# Nanobody mutations against a class II aldolase/adducin domain protein

The target is a class II aldolase/adducin domain protein from Bacilli.

Target sequence: MLYESERKDLCTVVKTMFDRFETNAAGGNVSVRINDDHIIMTPTLMSQQKLCDLTPYDILVVTMDEEIVEGDGKLTREINMHMACYKQNKKIGCVIHAHPRDSLFLQH

Starting nanobody, numbered sequentially along the chain: QVQLQESGGGLVQAGGSLRLSCAASGSISLILIMGWYRQAPGKQRELVAHSLGEAFTRYADSVKGRFTISRDNAKNTVYLQMNSLKPEDTAVYYCNAEELVPSLKLEDYWGQGTQVTVSS

In silico complex, binder last:
Amino acid sequence: MLYESERKDLCTVVKTMFDRFETNAAGGNVSVRINDDHIIMTPTLMSQQKLCDLTPYDILVVTMDEEIVEGDGKLTREINMHMACYKQNKKIGCVIHAHPRDSLFLQH
Amino acid sequence: QVQLQESGGGLVQAGGSLRLSCAASGSISLILIMGWYRQAPGKQRELVAHSLGEAFTRYADSVKGRFTISRDNAKNTVYLQMNSLKPEDTAVYYCNAEELVPSLKLEDYWGQGTQVTVSS
């Protein structure tokens, strides 16, 4: 499994967001920069999925050209926004897009 | 390390209002979630409100409609506007922050607490 430790940590982050707010809207759209070639990202959640139930393999490994390398599920339609952030600012290490209107950025 | 400094507690008559503030300082990466908890004597600490960013909020049922959490991300500061206060709101109020650090870990921080006393 690629980036197993990082994918486990992302599961923990989004589980915490779900536990605090009891909704997928709080953290169902989170990505992390792994290196110059890959990000990891939460998948589009199906109607019955919850953030607190994600496993590391549910976390997608995605190229900078938006191709899935590993993981079960589908990319969110907001992948373009996440990728634009990473391409425009190399210091950005994590992008969090909460609905309805909050985007949060972790910079290194 | 993040330090949390609360202010705004005190004594107020029932029906009155108070506004609590909590400012985060120190070496801060991203404060993902800020919130307020309270603990009355002899009771367990309970959630009052959480904020994710400036717009996404959740409240305990006992305070909905009376309390408003707000957050200024530029100042790393969270506020609690408490209106229509009742004697049962008497407690020590604690600020909480959950920081996301570059290693993708959540770090949990608490303030020292501020006393709110509501007299009948």
């Amino acid at each position: 499994m690629l980036y197993e430790s990082e994918r486990k940590d992302l599961c923990t982050v989004v589980k915490t967001m779900f536990d605090r707010f009891e909704t997928n809207a709080a953290g169902g759209n989170v990505s992390v920069r792994i290196n110059d070639d890959h990000i990891i990202m939460t998948p589009t959640l199906m109607s019955q999925q919850k953030l607190c139930d994600l496993t590391p393999y549910d976390i997608l490994v995605v190229t900078m050209d938006e191709e899935i390398v590993e993981g079960d599920g589908k990319l969110t339609r907001e992948i373009n926004m996440h990728m634009a952030c990473y391409k425009q600012n190399k210091k950005i290490g994590c992008v969090i897009h909460a609905h309805p209107r909050d985007s949060l950025f972790l910079q290194h | 390390q993040v330090q949390l400094q609360e202010s705004g507690g005190g004594l107020v008559q029932a029906g009155g209002s108070l506004r609590l503030s909590c400012a985060a300082s120190g070496s801060i990466s991203l404060i993902l979630i800020m919130g307020w908890y309270r603990q009355a004597p002899g009771k367990q600490r309970e959630l009052v409100a959480h904020s994710l960013g400036e717009a996404f909020t959740r409240y305990a049922d006992s305070v909905k409609g009376r309390f408003t959490i707000s957050r200024d991300n530029a100042k790393n500061t969270v506020y609690l506007q408490m209106n229509s206060l009742k004697p049962e709101d008497t407690a020590v109020y604690y600020c909480n922050a959950e920081e996301l650090v570059p290693s993708l870990k959540l770090e949990d921080y608490w303030g020292q607490g501020t006393q709110v006393t509501v007299s009948s």

All structures and binding effects described here are computational predictions that await testing at the bench.

## A55G and E98Q

Against the starting nanobody, which serves as the first baseline, the A55G/E98Q mutant is predicted to be strongly deleterious. In CDR2, Gly55 keeps the backbone hydrogen bond that Ala55 makes to target Asp102. In CDR3, Gln98 replaces the salt bridge from Glu98 to target Arg20 with a hydrogen bond and packing. Binder Leu52 and Phe56 also lose target Ala26 and Ala25, respectively. The missing charge, a more flexible CDR2, or both could be responsible.

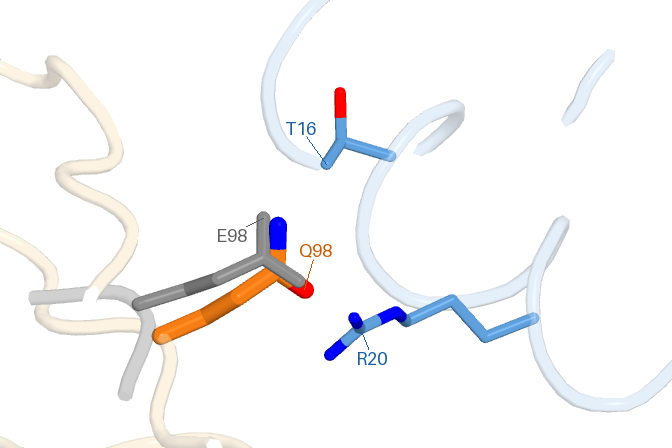
E98Q beside target Thr16 and Arg20, with the old side chain in gray, the new one in orange and target residues in blue. These views use one predicted model apiece and draw its polar contacts as dashes; the text follows the consensus of the predictions, so the two can differ.

## L30Y and L100A

Combining L30Y with L100A is predicted to be highly deleterious. In the baseline, Leu30 of CDR1 lies against target Leu104 and Leu106, and Leu100 of CDR3 also meets target Leu106. The mutant cannot be placed reliably on the target, so its contacts are unknown. Disruption of this shared hydrophobic patch is a plausible cause.

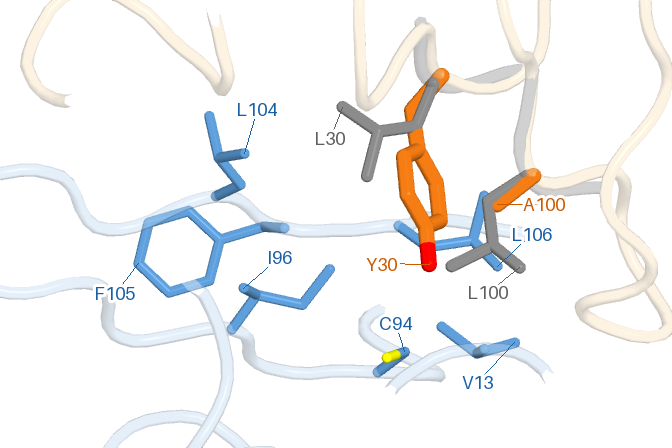
L30Y and L100A laid onto the earlier design's pose, near target Val13, Ile96, Leu104 and Leu106.

## A55N

A55N alone is predicted to be strongly deleterious. Asn55 still hydrogen-bonds to target Asp102, and binder Arg58 gains a bond to the backbone of target Asp19. However, binder Leu32, Leu52 and Phe56 lose their respective contacts with target Met17, Ala26 and Ala25. The larger, polar side chain appears to unsettle nearby packing, at a cost the hydrogen bonds do not repay.

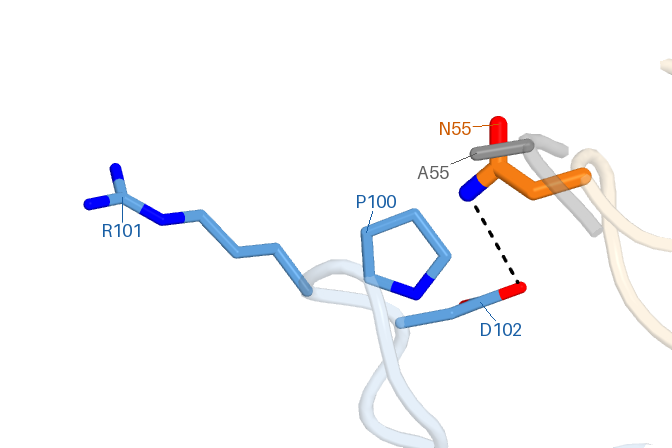
A55N with target Pro100, Arg101 and Asp102.

## P102S

A large deleterious effect is predicted for P102S. Pro102 in CDR3 rests against target His108, whereas the serine mutant has no dependable binding mode. Proline restricts the backbone as well as offering a nonpolar ring, so it may help hold the loop in a shape that fits the target.

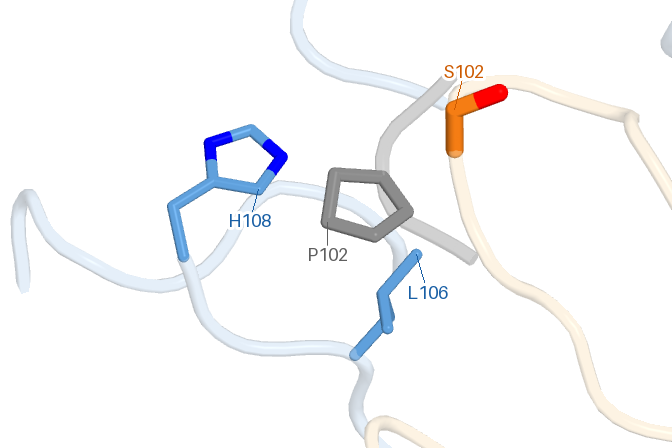
P102S laid onto the earlier design's pose, beside target Leu106 and His108.

## L100G

The L100G mutation is predicted to be severely deleterious. Glycine removes the side chain that meets target Leu106 and adds flexibility to CDR3, and the modelled complex becomes uncertain. Since the mutant carrying L100A behaves similarly, binder position 100 probably needs a substantial hydrophobic side chain.

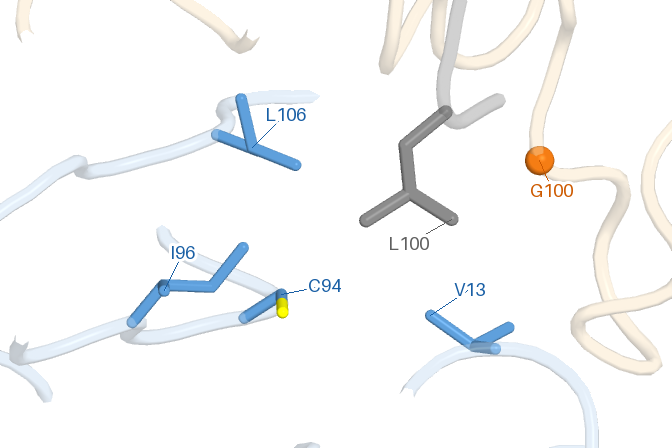
L100G with target Val13, Cys94, Ile96 and Leu106.

## R58Q

R58Q is predicted to be markedly deleterious. Arg58 in CDR2 forms a salt bridge with target Glu22, hydrogen-bonds to the backbone of target Arg20, and lies along target Phe21 and Glu22. Gln58 keeps only the Phe21 contact. The shorter, uncharged side chain seems unable to reproduce arginine's polar interactions where this target helix gives way to a loop.

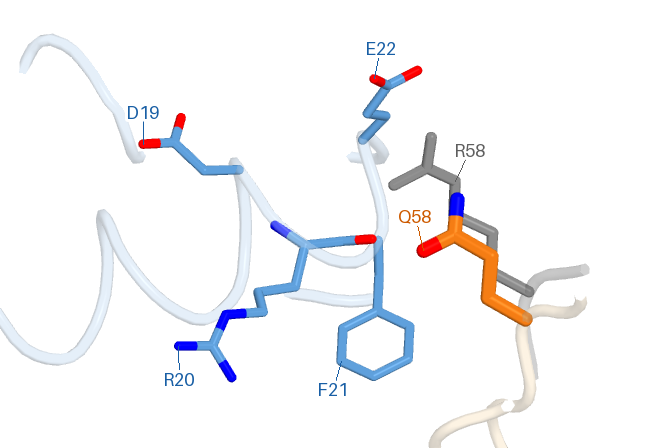
R58Q with target Asp19, Arg20, Phe21 and Glu22.

## L32R and E98K

Together, L32R and E98K are predicted to be strongly deleterious. The baseline sets Leu32 of CDR1 against target Met17 and pairs Glu98 with target Arg20, but the mutant yields no trustworthy complex. Arg32 would bring charge to a nonpolar contact, and Lys98 would face a like charge. Either could account for the result.

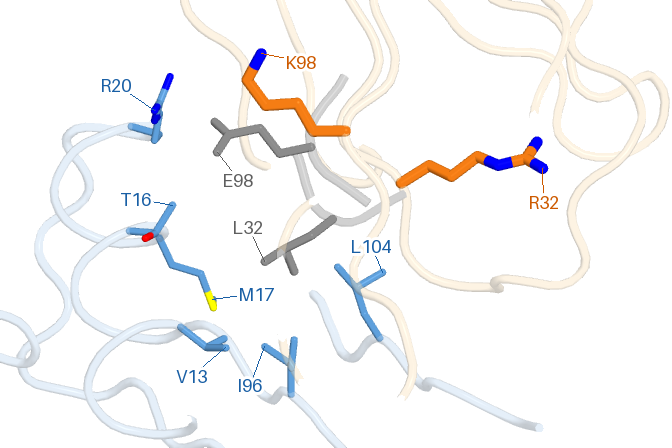
L32R and E98K with target residues including Val13, Met17 and Arg20.

## H50L

H50L is predicted to be beneficial, and this mutant becomes the baseline. Like His50, Leu50 in CDR2 sits against target Arg20 and Phe21, so a change of partners does not explain the gain. Leucine may better suit the phenyl ring and the aliphatic stem of the arginine, since it has no polar side-chain atoms to bury.

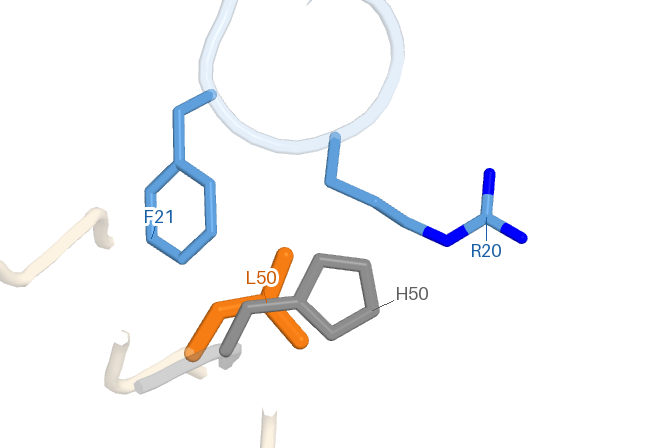
H50L with target Arg20 and Phe21.

## F56Y and L104R

On the H50L baseline, F56Y with L104R is predicted to be highly deleterious. Binder Phe56 occupies a site formed by target Phe21, Thr23, Ala25, Ala26, His99 and Pro100. Tyr56 hydrogen-bonds to the His99 backbone, but packs only against target Ala25 and Ala98. In CDR3, Arg104 keeps the leucine's contacts with target Asp9 and Val32 without forming a salt bridge, and binder Pro102 leaves target His108. The hydroxyl may displace the ring, although either mutation could contribute.

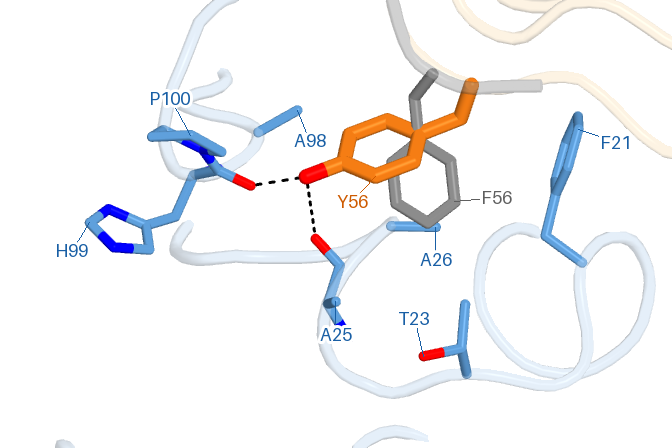
F56Y with target Phe21, Ala25, Ala26, Ala98, His99 and Pro100 among the residues drawn.

## L30A and F56L

The prediction for L30A with F56L is strongly deleterious. Binder Ala30 still touches target Leu106, as Leu30 does in this baseline. Leu56 retains target Phe21 and Ala26 but gives up Thr23, Ala25, His99 and Pro100. The visible loss is at binder position 56, where a short, branched side chain may fill the site poorly, but the smaller residue at position 30 may also carry a cost.

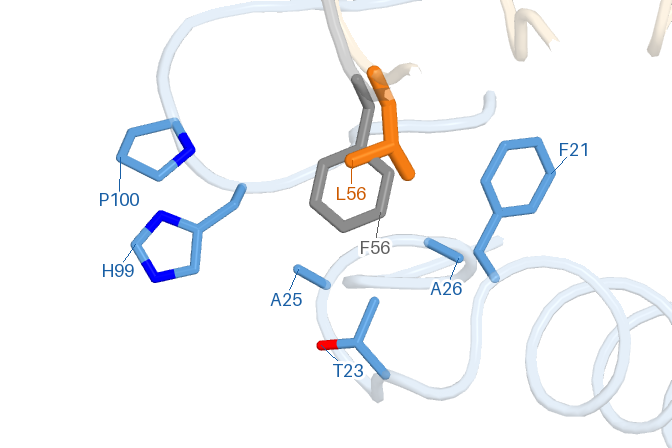
F56L with target Phe21, Thr23, Ala25, Ala26, His99 and Pro100.

## L30Y and F56N

Pairing L30Y with F56N is predicted to be deleterious. Binder Tyr30 keeps target Leu106 and adds target Leu104, while Asn56 only grazes the site that phenylalanine fills. Elsewhere, binder Asn96 gains a hydrogen bond and binder Asp108 a salt bridge, both to target Arg20. These gains may partly offset the lost packing. The mutant also shows that Tyr30 does not by itself prevent a modelled complex.

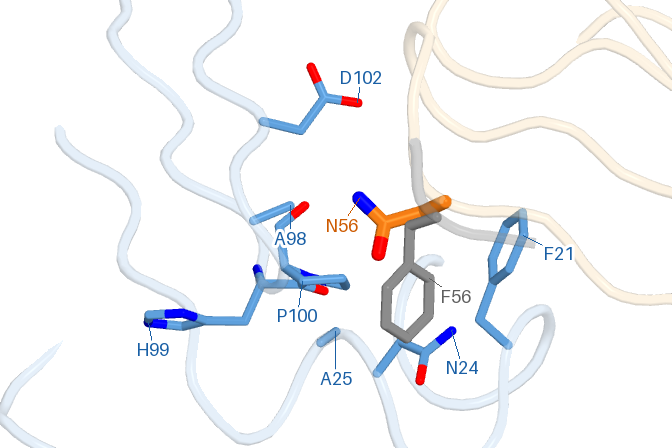
F56N with target residues including Phe21, Ala98, His99, Pro100 and Asp102.

## R58K and V101L

The R58K/V101L mutant is predicted to be deleterious. Lys58 preserves the bond to the backbone of target Arg20 and the contact with Phe21, but loses target Glu22 despite its positive charge. In CDR3, valine and leucine at position 101 both merely brush target Leu106, while binder Leu106 loses target Val13. Taken with R58Q, this suggests that arginine's reach and geometry matter, though V101L is not tested separately.

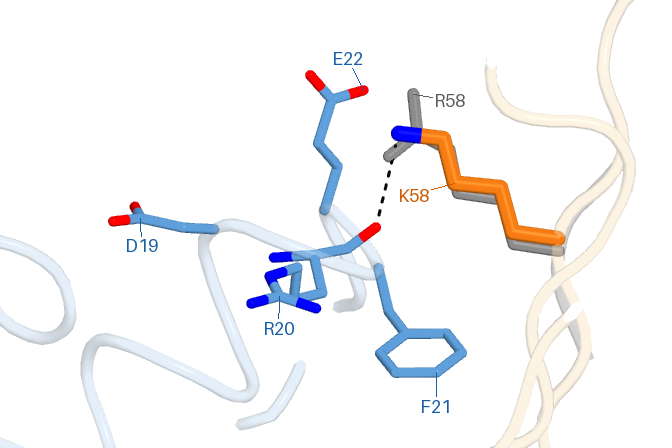
R58K with target Asp19, Arg20, Phe21 and Glu22.

## A55K and L104A

A55K combined with L104A is predicted to be severely deleterious. Lys55 forms a salt bridge with target Asp102, but the backbone hydrogen bonds from binder residues 54 and 55 to that aspartate disappear. Binder Ala104 keeps target Val32 and loses Asp9. Binder Leu52 also leaves target Met17 and Ala26, although Phe56 and Glu98 gain some packing. The new ion pair may come at the expense of a well-seated CDR2, with the shortened CDR3 residue possibly adding to the penalty.

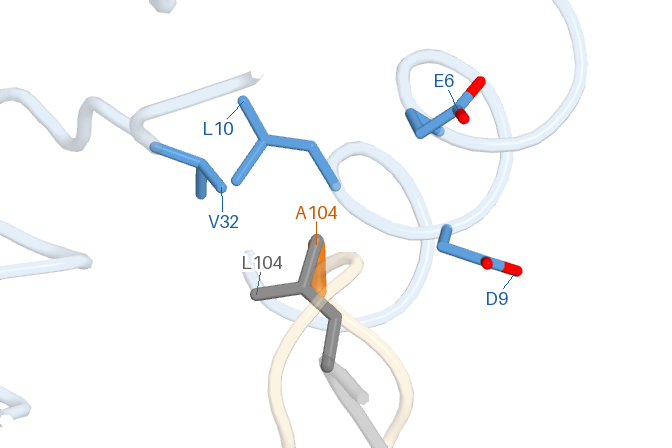
L104A with target Glu6, Asp9, Leu10 and Val32.

## F56M and E98D

F56M with E98D is predicted to be beneficial, and both mutations join H50L in the baseline. Met56 holds target Phe21, Ala25, Ala26 and His99 while giving up Thr23 and Pro100. Asp98 preserves the salt bridge to target Arg20, which gains hydrogen bonds from binder Tyr37 in the framework and Asn96 in CDR3. The shorter acid may position Arg20 for this network, and flexible methionine may adapt to its own site, but neither mutation can be credited alone.

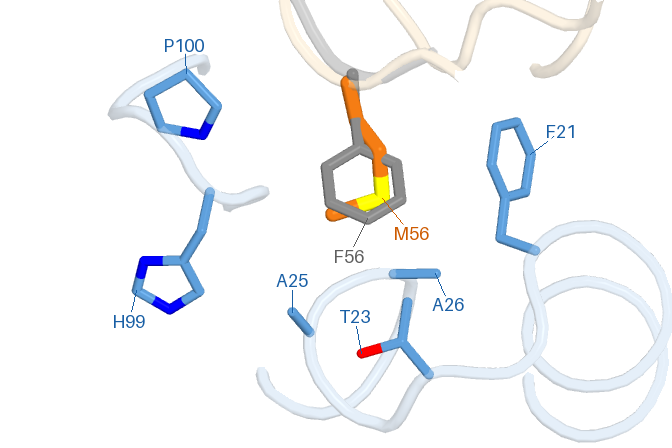
F56M with target Phe21, Thr23, Ala25, Ala26, His99 and Pro100.

## L100F and V101Y

Relative to the new baseline, L100F with V101Y is predicted to be strongly deleterious. Phe100 adds target Val32 and Cys94 to the leucine's partners, Val13 and Leu106. Tyr101 goes beyond valine's marginal contact to meet target Gly93, Leu106 and His108, hydrogen-bonding to the histidine. However, binder Ile33 and Tyr37 lose target Arg20, and binder Glu54 loses its backbone bond to target Asp102. The extra CDR3 bulk may shift the nanobody away from more valuable interactions.

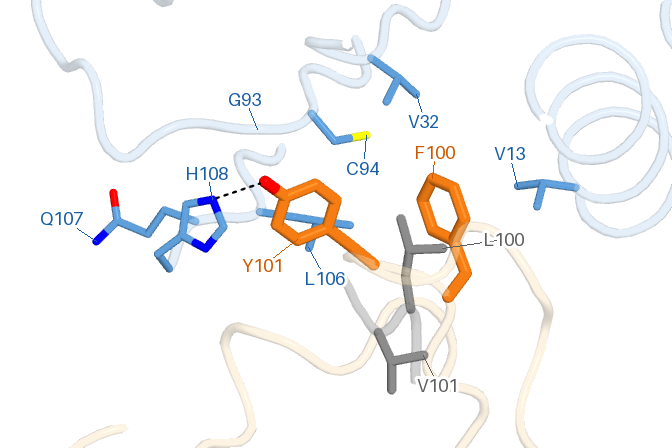
L100F and V101Y with target Val13, Val32, Gly93, Cys94, Leu106 and His108 among the residues drawn.

## L32I

For L32I, the predicted effect is highly deleterious. Ile32 keeps target Met17 and adds target Ile96 and Leu104. Binder Ile33 gains Met17, and binder Leu52 and Met56 both reach target Phe18. In exchange, Leu52 loses target Ala26, and Met56 loses Ala25 and Ala26. Moving the side-chain branch closer to the backbone seems to alter how CDR2 sits, so even an isomer can be a poor substitute.

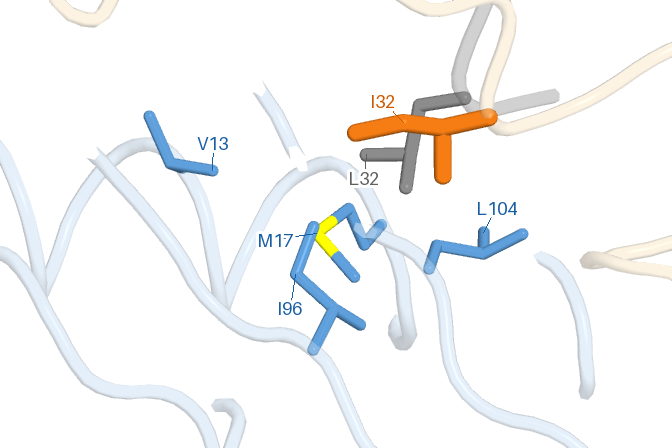
L32I with target Val13, Met17, Ile96 and Leu104.

## L30V

L30V is predicted to be deleterious. Binder Leu30 spans target Leu104 and Leu106 in this baseline, whereas Val30 reaches only Leu106. The hydrogen bond from binder Tyr37 to target Arg20 is also lost. Valine is probably too short to cover this hydrophobic stretch of strand.

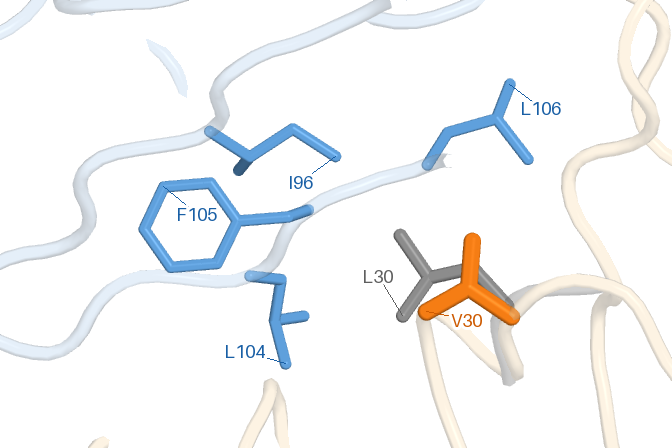
L30V with target Ile96, Leu104, Phe105 and Leu106.

## L50H and M56F

Restoring the starting residues with L50H and M56F, while keeping Asp98, is predicted to be strongly deleterious. His50 keeps target Arg20 and Phe21 and adds a hydrogen bond to the Arg20 backbone. Phe56 regains target Thr23 and Pro100. Binder Tyr37 and Asn96, however, both lose their bonds to Arg20. Asp98 is thus insufficient to sustain that network, which may depend on the CDR2 residues around it.

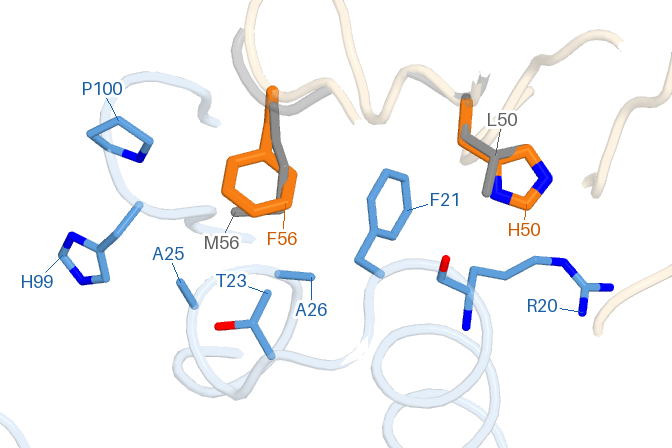
L50H and M56F with target residues including Arg20, Phe21, Thr23, His99 and Pro100.

## M56F and K105I

M56F with K105I is predicted to be neutral, and the baseline is retained. Phe56 keeps target Phe21, Ala25 and Ala26, and exchanges His99 for Thr23. In CDR3, Ile105 gives up the lysine's salt bridge to target Asp9 and finds no lasting partner, while binder Leu32 gains target Ile96. Unless the two effects cancel, that salt bridge is dispensable and phenylalanine is about as suitable as methionine. This would point to His50 as the main liability in the preceding mutant.

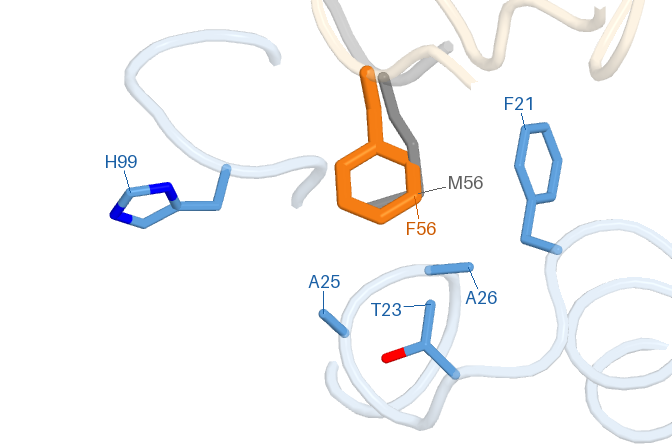
M56F with target Phe21, Thr23, Ala25, Ala26 and His99.

## Final design

The best design carries H50L, F56M and E98D. It is predicted to bind better than the starting nanobody, and its interface is modelled with confidence.

Final sequence: QVQLQESGGGLVQAGGSLRLSCAASGSISLILIMGWYRQAPGKQRELVALSLGEAMTRYADSVKGRFTISRDNAKNTVYLQMNSLKPEDTAVYYCNADELVPSLKLEDYWGQGTQVTVSS

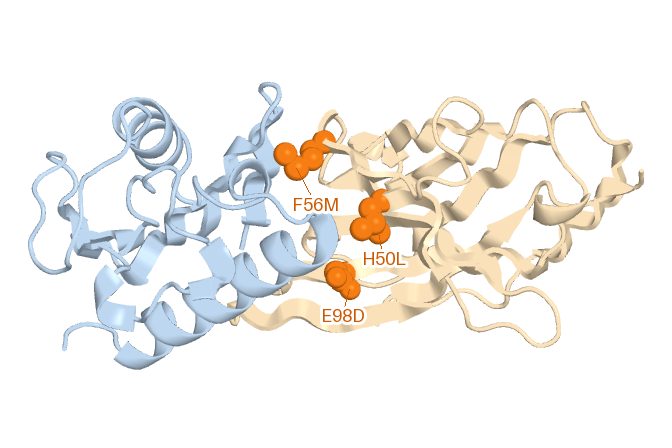
The final complex, with the target in pale blue, the binder in pale orange and the side chains that differ from the start as orange spheres.

## What the target wants from a binder

The predictions favor a binder that surrounds target Arg20 and Phe21. Binder Ile33 and Leu50 provide nonpolar packing, while Asp98 pairs with Arg20, supported by hydrogen bonds from Tyr37 and Asn96. Position 98 is best kept acidic. Arginine is preferred at binder position 58, where it engages both target Glu22 and the Arg20 backbone.

In the rest of CDR2, the models favor methionine or phenylalanine at position 56, seated with Leu52 against target Phe21 and Ala26. Mutants with tyrosine, leucine or asparagine at 56 fare worse, though each carries a second mutation. Alanine is preferred at binder position 55, where the backbone of residues 54 and 55 bonds to target Asp102.

The nonpolar surface around target Val13, Met17, Leu104 and Leu106 favors leucines at binder positions 30, 32 and 100, with Pro102 beside target His108. Binder Leu104 and Leu106 extend the contact to target Val32 and Thr16, respectively, while the salt bridge from binder Lys105 appears less important.

The predictions argue against shrinking the leucines at 30 and 100, branching near the backbone at 32, replacing the CDR3 proline, or crowding that loop with aromatic rings. New contacts tend not to help when they come with a loss of CDR2 packing or of the network around target Arg20.